# An antibody Fv against a Streptomyces DUF317 protein

A tyrosine stood out on the strands of the target, a DUF317 domain-containing protein from Streptomyces, with hydrophobic side chains from the antibody's heavy chain gathered around it.

Target sequence: MTLTATTPLNAPAALPFPALGEGEWLLDCQCAGPVTDLLKNQGWDVVSDADCNVHCSSPDQRVYVGFLPESPAAGRGELWHIHVKRTNGTTAWHQSFGPDTAAQAVAGFLAALISSPSRYCTCI

Starting Fv: VH: QVQLVQSGAEVKKPGASVKVSCKASGYISIVDIGHWVRQAPGQGLEWMGRIFLVLGETKYAPRLQDRVTMTRDTSTSTVYMELSSLRSEDTAVYYCARLQYSSRGDTMVWGQGTTVTVSS VL: DVVMTQSPLSLPVTLGQPASISCKSSQSVVDRLGVNGLNWFQQRPGQSPRRLIYKASNRASGVPDRFSGSGSGTDFTLKISRVEAEDVGVYYCMQDVKVPYTFGQGTRLEIK

Backbone model:
């Protein structure tokens, strides 16, 4: 598409994104698919257990992502579990998401983690 | 390849507690489940419980749940099983088994066993 | 509790001949994904158990192909196509679908 000379706009200025329809921000996906598809495509190990839990591990075994609908923690709002380990095996940080968080949003969180070019933060 | 080493044999009196450790070395998956299985002399195998190392989540056999506690130390890849209020029928070899999940298949490795003898 | 019943409990076999061990569960051991949560273990004399088969029919790494598992739901079978001297020991089935996970009573395989 070739942009021509500027024209007057009667509608709101062209947004970089289309306007969102009803429910697009309120997606309610309680399946693991959006996350597991992303992680499989990134070479992660993705396995299911007998309770329909899904366990994902990064190729270097330092990042765990769990979808644990049958755990007691799911009832407390911890459906998704993300654990990141230091090289010495201690937990560097962790994050959880509840059942009200769309799986697509969890996938977005993980995509940002995976694609970050920075291994270092210079803030403080 | 993963190797498991359990703590040494224990002799205990009734009413005491015992804590058995199981340390993994070698290449270890982050998806690592520690199971405990015991075997009384001349008897079959009894599952006691399991712990998911990353999260510390446990499941126990209901008949033992009031006396068994499983914990772990993720930095040393070690699981612990503590059994309290020991009785003579708790005399057994206690095995640790680690189940590691992979998309290429599940790997299960067993420790050498720890003999616990409960006698007055 | 899911009761796992093995037969026979004692299995004398001539070297080189096939062996078959049955395991029946008191309830279905099919998980929510439709997978049979049935395992087979071998315990050689004086040794720790070793997993032979998981999910009813998958051979664990390093297990010879003369071992095979089959069955579904409540009826499962371990077969050894040709028994060798190192196969002596006790064989256990075990379900890992319902807590507590439970073992069969064991089948002692002996060379006659």
């Amino acid at each position: 598409m070739t942009l021509t000379a500027t024209t007057p706009l009667n509608a709101p200025a062209a947004l970089p994104f289309p306007a969102l329809g009803e429910g697009e921000w309120l997606l309610d996906c309680q399946c693991a698919g959006p996350v597991t598809d992303l992680l499989k495509n990134q070479g992660w190990d993705v396995v299911s257990d007998a309770d329909c839990n899904v366990h994902c591990s990064s190729p270097d075994q330092r990042v765990y992502v769990g979808f644990l609908p049958e755990s007691p923690a799911a009832g407390r709002g911890e459906l998704w579990h993300i654990h990141v380990k230091r090289t010495n095996g201690t937990t560097a940080w962790h994050q959880s998401f509840g059942p009200d968080t769309a799986a697509q949003a969890v996938a977005g969180f993980l995509a940002a983690l995976i694609s970050s070019p920075s291994r270092y933060c210079t803030c403080i | 390849q993963v190797q498991l080493v359990q703590s040494g044999a224990e002799v205990k009196k009734p009413g005491a507690s015992v804590k058995v450790s199981c340390k993994a070395s070698g290449y270890i998956s982050i998806v690592d489940i520690g199971h405990w299985v015991r075997q009384a002399p001349g008897q079959g195998l009894e599952w006691m419980g399991r712990i998911f190392l990353v999260l510390g989540e446990t499941k126990y056999a209901p008949r033992l749940q009031d006396r068994v506690t499983m914990t772990r130390d993720t930095s040393t890849s070690t699981v612990y099983m503590e059994l309290s209020s020991l009785r003579s029928e708790d005399t057994a070899v206690y095995y640790c088994a680690r189940l590691q999940y992979s998309s290429r298949g599940d790997t299960m490795v067993w420790g050498q066993g720890t003999t616990v003898t409960v006698s007055s | 509790d899911v009761v796992m019943t093995q037969s026979p409990l004692s299995l004398p076999v001539t070297l080189g001949q096939p062996a078959s061990i049955s395991c029946k569960s008191s309830q279905s051991v099919v998980d929510r994904l439709g997978v049979n949560g049935l395992n087979w273990f071998q315990q050689r004399p004086g040794q720790s158990p070793r997993r032979l088969i998981y999910k009813a029919s998958n051979r664990a790494s390093g297990v010879p192909d003369r071992f095979s598992g089959s069955g579904s739901g409540t009826d499962f079978t371990l077969k050894i196509s040709r028994v060798e001297a190192e196969d002596v020991g006790v064989y256990y089935c075990m379900q890992d679908v319902k807590v507590p996970y439970t073992f069969g009573q064991g089948t002692r395989l002996e060379i006659k």

Every structure and binding outcome here came from computation, and none from experiment. Numbering runs sequentially along each chain and follows no antibody scheme. Binder residues are marked VH or VL, and unmarked residues belong to the target.

The tyrosine, Y64, was surrounded by VH I30, VH V31, VH F52, VH V54 and VH L55. CDR-H3 reached D45, V47, D49 and H55, while CDR-L1 met A50, C52 and E70. Each candidate was compared with the baseline, meaning the best design up to that point.

## The D49–D51 stretch and CDR-H2

The first candidate was VL G37W, at a CDR-L1 glycine that had no consistent contact with the target. I'd call it a winner for predicted binding, and it became the baseline. The tryptophan lay against D49 and A50, where a strand runs into a loop, and VL V97 also gained contact with A50. The indole probably filled space that glycine had left empty.

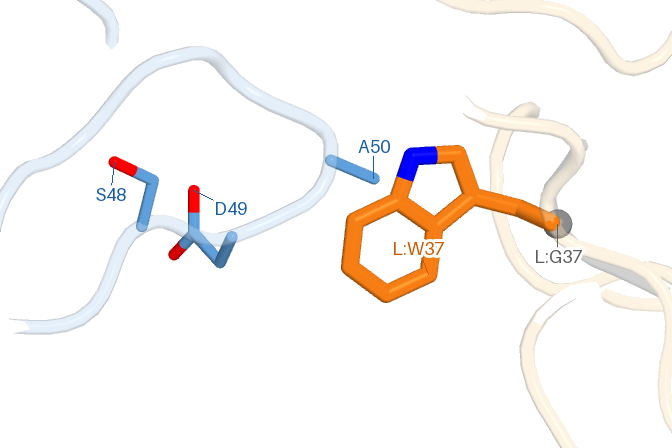
VL G37W beside S48, D49 and A50, with the old side chain in gray, the new one in orange and target residues in blue. The close-ups each come from a single predicted structure, whose polar contacts are dashed; the text counts only contacts that most of the models share.

VH K59R exchanged the CDR-H2 lysine that formed a salt bridge with D51. Applied to the baseline, it was binding-neutral in the prediction, so lysine stayed. Arginine only grazed D51, which suggested that the bridge was not decisive.

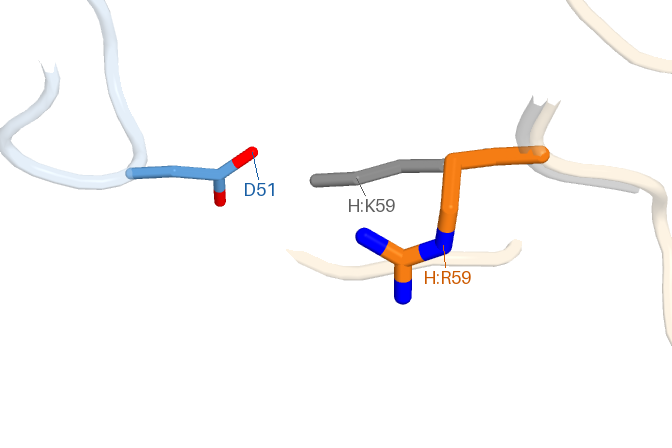
VH K59R beside D51.

VH E57N put a shorter, neutral amide in place of a CDR-H2 glutamate with no lasting target contact. Its computed classification was strongly affinity-reducing, and it was dropped. The Fv could no longer be placed reliably on the target. The glutamate may have supported the loop's shape or the charge balance, but the contacts did not explain the loss.

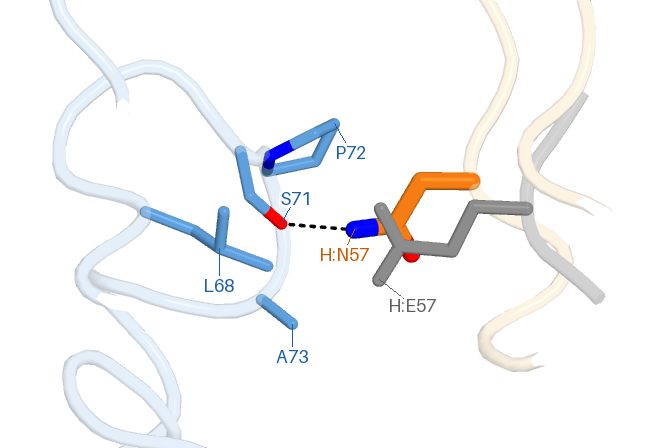
VH E57N with L68, S71, P72 and A73.

VL V97R introduced a long, charged side chain where a CDR-L3 valine rested on A50. Built from the baseline, this candidate was predicted to bind neither more strongly nor more weakly, and it was not kept. Arginine skimmed A50 and D51 without forming a salt bridge, and VL R32 lost its bridge to E70. The added charge apparently found no firm partner.

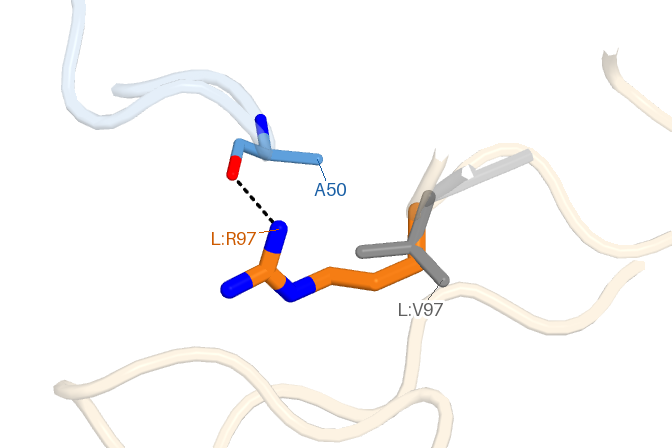
VL V97R beside A50.

VL V97Y replaced the same valine on A50 with an aromatic ring. Under this mutation, interaction with the target was expected to be essentially unaffected, and valine remained. Tyrosine kept the A50 contact, while the bridge from VL R32 to E70 again disappeared. The extra bulk reached no new residue, which may be why it added nothing.

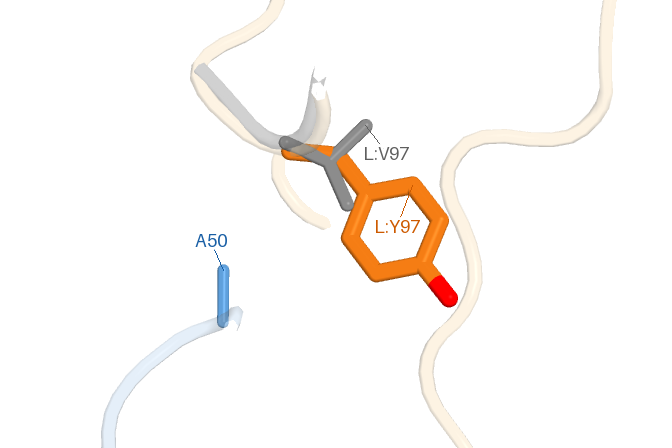
VL V97Y beside A50.

VL W37F reduced the size of the ring covering D49 and A50. I'd call it a loser for predicted binding, and the baseline kept tryptophan. Phenylalanine touched the same residues, so the difference probably lay in how fully they were covered, with the broader indole filling the space better.

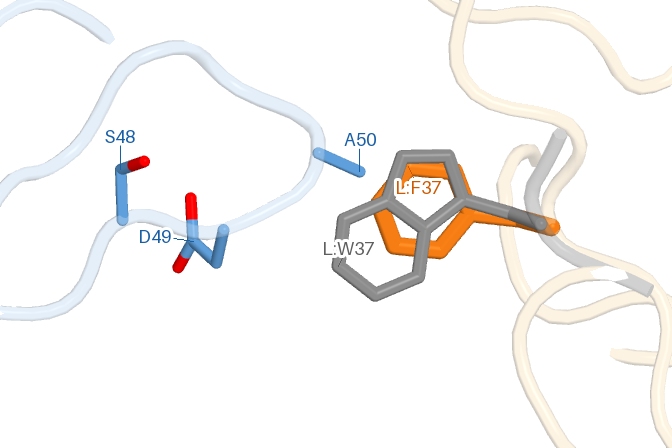
VL W37F with S48, D49 and A50.

## CDR-H1 on the strands and CDR-L3 at A50

VH I30L altered an isoleucine that nestled among S57, Q61, R62, Y64 and K85 and made a backbone hydrogen bond to Q61. On the baseline, it was modelled as binding-neutral and was not adopted. Leucine kept the hydrogen bond and most of the packing, trading R62 for V63. This patch seemed to accept either branching pattern.

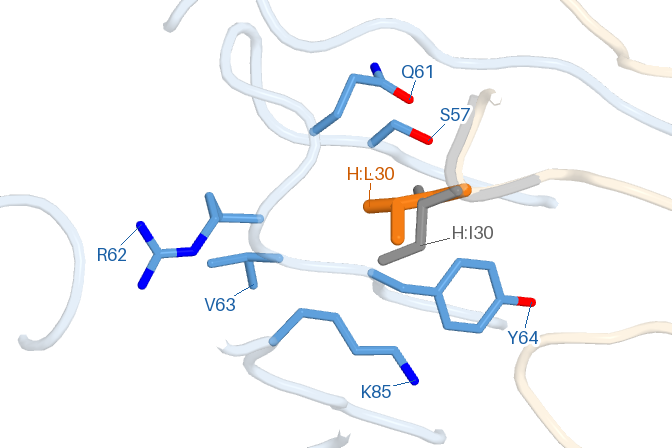
VH I30L among S57, Q61, R62, V63, Y64 and K85.

VH I33W enlarged a CDR-H1 isoleucine that had no regular contact with the target. The prediction classed it as affinity-enhancing, and it joined VL G37W in the baseline. Tryptophan settled against H55, although VH L55 lost its contact with Y64. A flat, largely nonpolar ring probably suited the space beside the histidine better than a short, branched side chain.

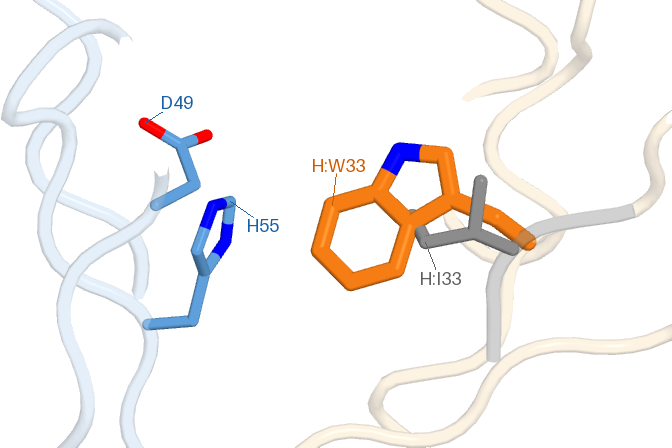
VH I33W with D49 and H55.

VL V97F placed a phenyl ring where the CDR-L3 valine touched A50. Made from the updated baseline, it was neither the stronger nor the weaker predicted binder, so valine stayed. The ring made only glancing contact with A50 and D51, suggesting that this loop offered it no pocket.

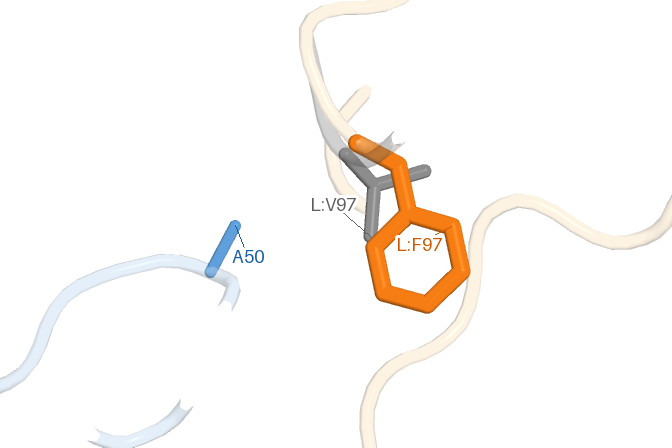
VL V97F beside A50.

## The CDR3 loops along D45–D51

VH Y101M changed the CDR-H3 tyrosine lying across V47 and D49. With this mutation, interaction with the target was predicted to be favored, and it was carried forward. Methionine touched the same residues, so the contacts alone did not explain the gain. A slimmer, nonaromatic side chain may have fitted the strand more easily than a rigid phenol.

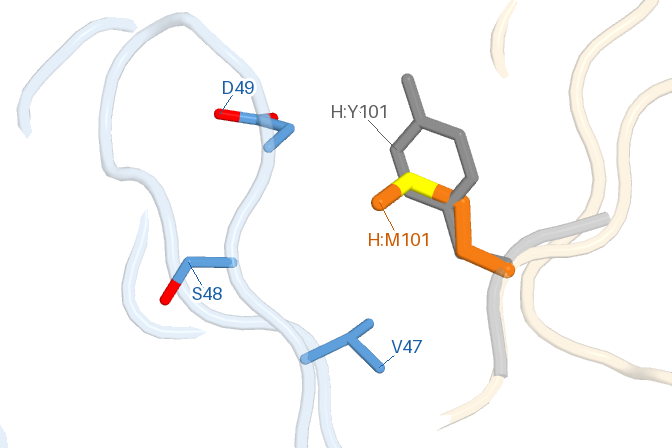
VH Y101M with V47, S48 and D49.

VH M101L then swapped that methionine, on V47 and D49, for a branched side chain of similar size. I'd call it neutral for predicted binding, and methionine stayed. Leucine preserved both contacts, which pointed to a preference for moderate hydrophobic bulk with no particular need for sulfur.

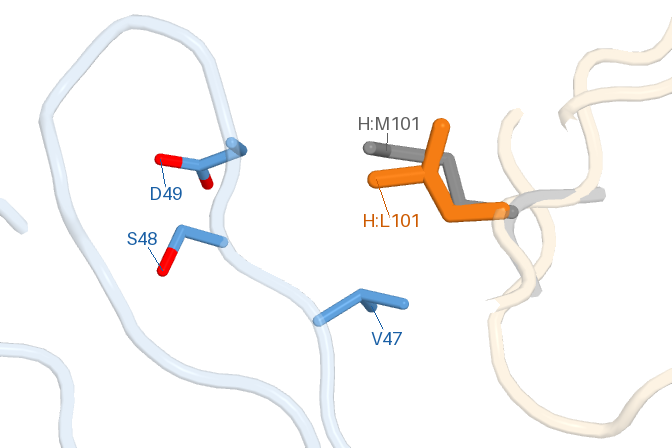
VH M101L with V47, S48 and D49.

VL V97L lengthened the valine next to A50. Applied to the baseline, it was computed to be binding-neutral and was set aside. Leucine still touched A50, and VH R50 gained a salt bridge with D51, while VL R32 lost both its hydrogen bond to the D51 backbone and its bridge to E70. These polar changes may have cancelled out, or each may have mattered little.

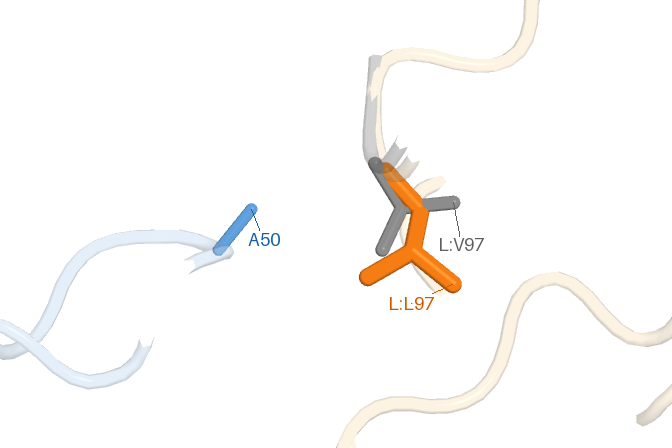
VL V97L beside A50.

VH S103A removed the hydroxyl from a CDR-H3 serine that hydrogen-bonded to D45 through both side chain and backbone. Its predicted classification was affinity-neutral, and serine was retained. Alanine kept the backbone bond, while VH S29 lost its hydrogen bond to Q61 and VH M101 lost contact with D49. The hydroxyl seemed dispensable, perhaps because water could satisfy the aspartate equally well.

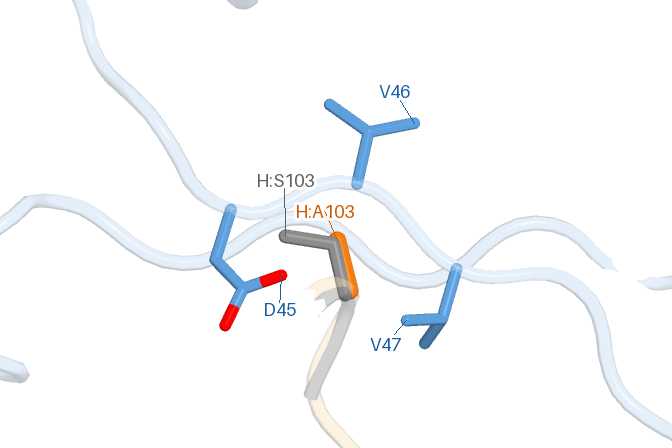
VH S103A with D45, V46 and V47.

## The CDR1 loops at C52 and H55

VL R32G removed the side chain of an arginine that leaned on C52, bridged to E70 and hydrogen-bonded to the D51 backbone. The candidate was modelled as neither a stronger nor a weaker binder than the baseline, which stood. Glycine scarcely reached C52, VL D31 gained contact with A50, and VH S29 went from hydrogen-bonding with Q61 to simply touching it. The arginine's bonds may have only just repaid the cost of desolvating and ordering it.

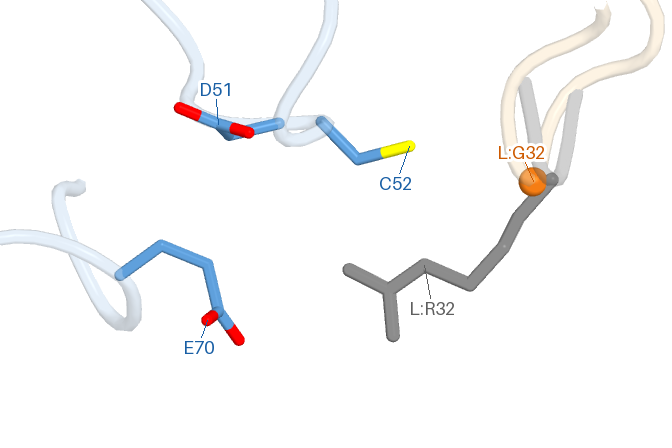
VL R32G with D51, C52 and E70.

VH W33Y put a phenol in place of the indole resting on H55. Under this mutation, interaction with the target was expected to be disfavored, so tryptophan stayed. Tyrosine formed a hydrogen bond to H55 in place of the packing. Its hydroxyl may have been costly to bury, or may have held the ring in a poorer position.

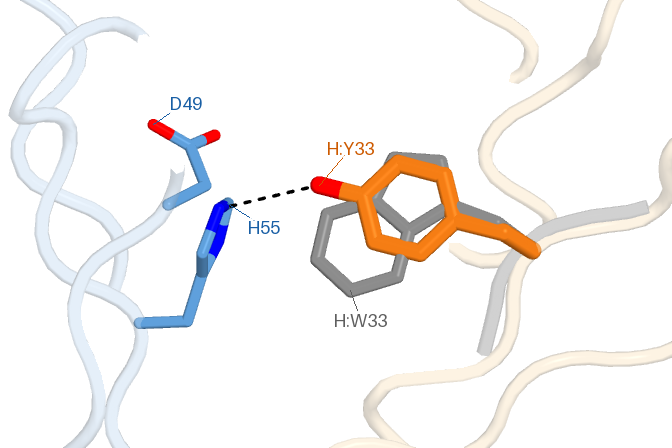
VH W33Y with D49 and H55.

VL R32W set a large aromatic where arginine had engaged D51, C52 and E70. I'd call it neutral for modelled binding, and it was not kept. Tryptophan held only the C52 contact, which VL L33 lost. VH R50 gained a bridge to D51, and VH S29 again traded its Q61 hydrogen bond for packing. With arginine, glycine and tryptophan ranking alike, this position appeared permissive.

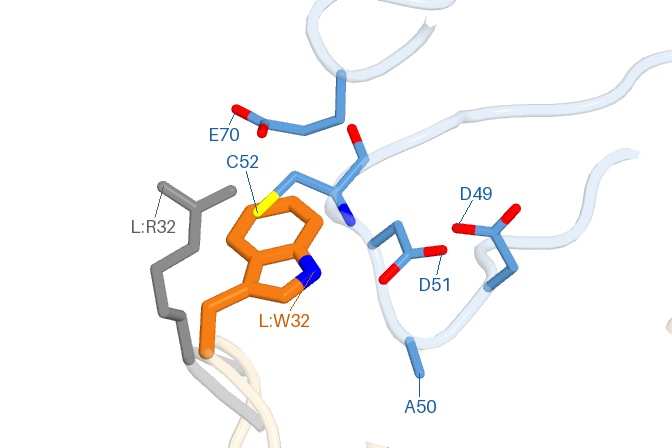
VL R32W with D49, A50, D51, C52 and E70.

VH W33F replaced the tryptophan on H55 with a plain phenyl ring. Applied to the baseline, it was binding-neutral by prediction, and tryptophan remained. Phenylalanine only brushed H55, and VH S29 lost its hydrogen bond to Q61. This implicated the hydroxyl, more than ring size, in tyrosine's poorer result. It also suggested that close H55 packing did not fully explain the advantage over isoleucine.

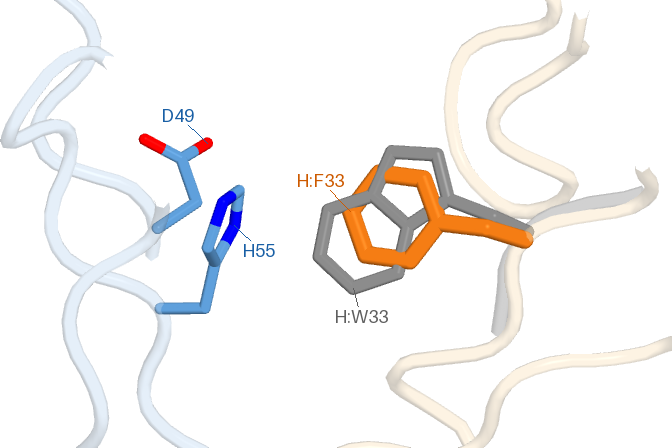
VH W33F with D49 and H55.

## The whole interface

The best design of the series was VL G37W + VH I33W + VH Y101M. It ranked far above the start in predicted binding, and its interface was modelled with confidence.

Final Fv: VH: QVQLVQSGAEVKKPGASVKVSCKASGYISIVDWGHWVRQAPGQGLEWMGRIFLVLGETKYAPRLQDRVTMTRDTSTSTVYMELSSLRSEDTAVYYCARLQMSSRGDTMVWGQGTTVTVSS VL: DVVMTQSPLSLPVTLGQPASISCKSSQSVVDRLGVNWLNWFQQRPGQSPRRLIYKASNRASGVPDRFSGSGSGTDFTLKISRVEAEDVGVYYCMQDVKVPYTFGQGTRLEIK

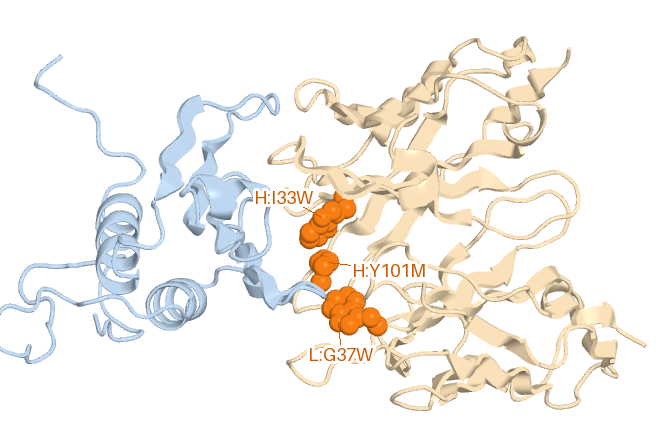
The final complex, with the target in pale blue, the binder in pale orange and side chains that differ from the start as orange spheres.

The predictions favored well-fitted, largely nonpolar packing on this target's strands. They preferred tryptophan at VL 37 over D49 and A50, tryptophan or phenylalanine at VH 33 beside H55, and methionine or leucine at VH 101 across V47 and D49. Isoleucine or leucine served at VH 30 near Y64. VH V31, VH F52, VH V54 and VH L55 completed the hydrophobic cover of H55, Y64, H81 and H83, though they were never varied.

Extra bulk at VL 97 brought no predicted gain, and the polar side-chain contacts of VH K59, VH S103 and VL R32 could each be given up with little effect. The predictions argued against glycine or phenylalanine at VL 37, isoleucine or tyrosine at VH 33, and tyrosine at VH 101. They strongly favored keeping glutamate over asparagine at VH 57, even though that glutamate had no persistent contact with the target.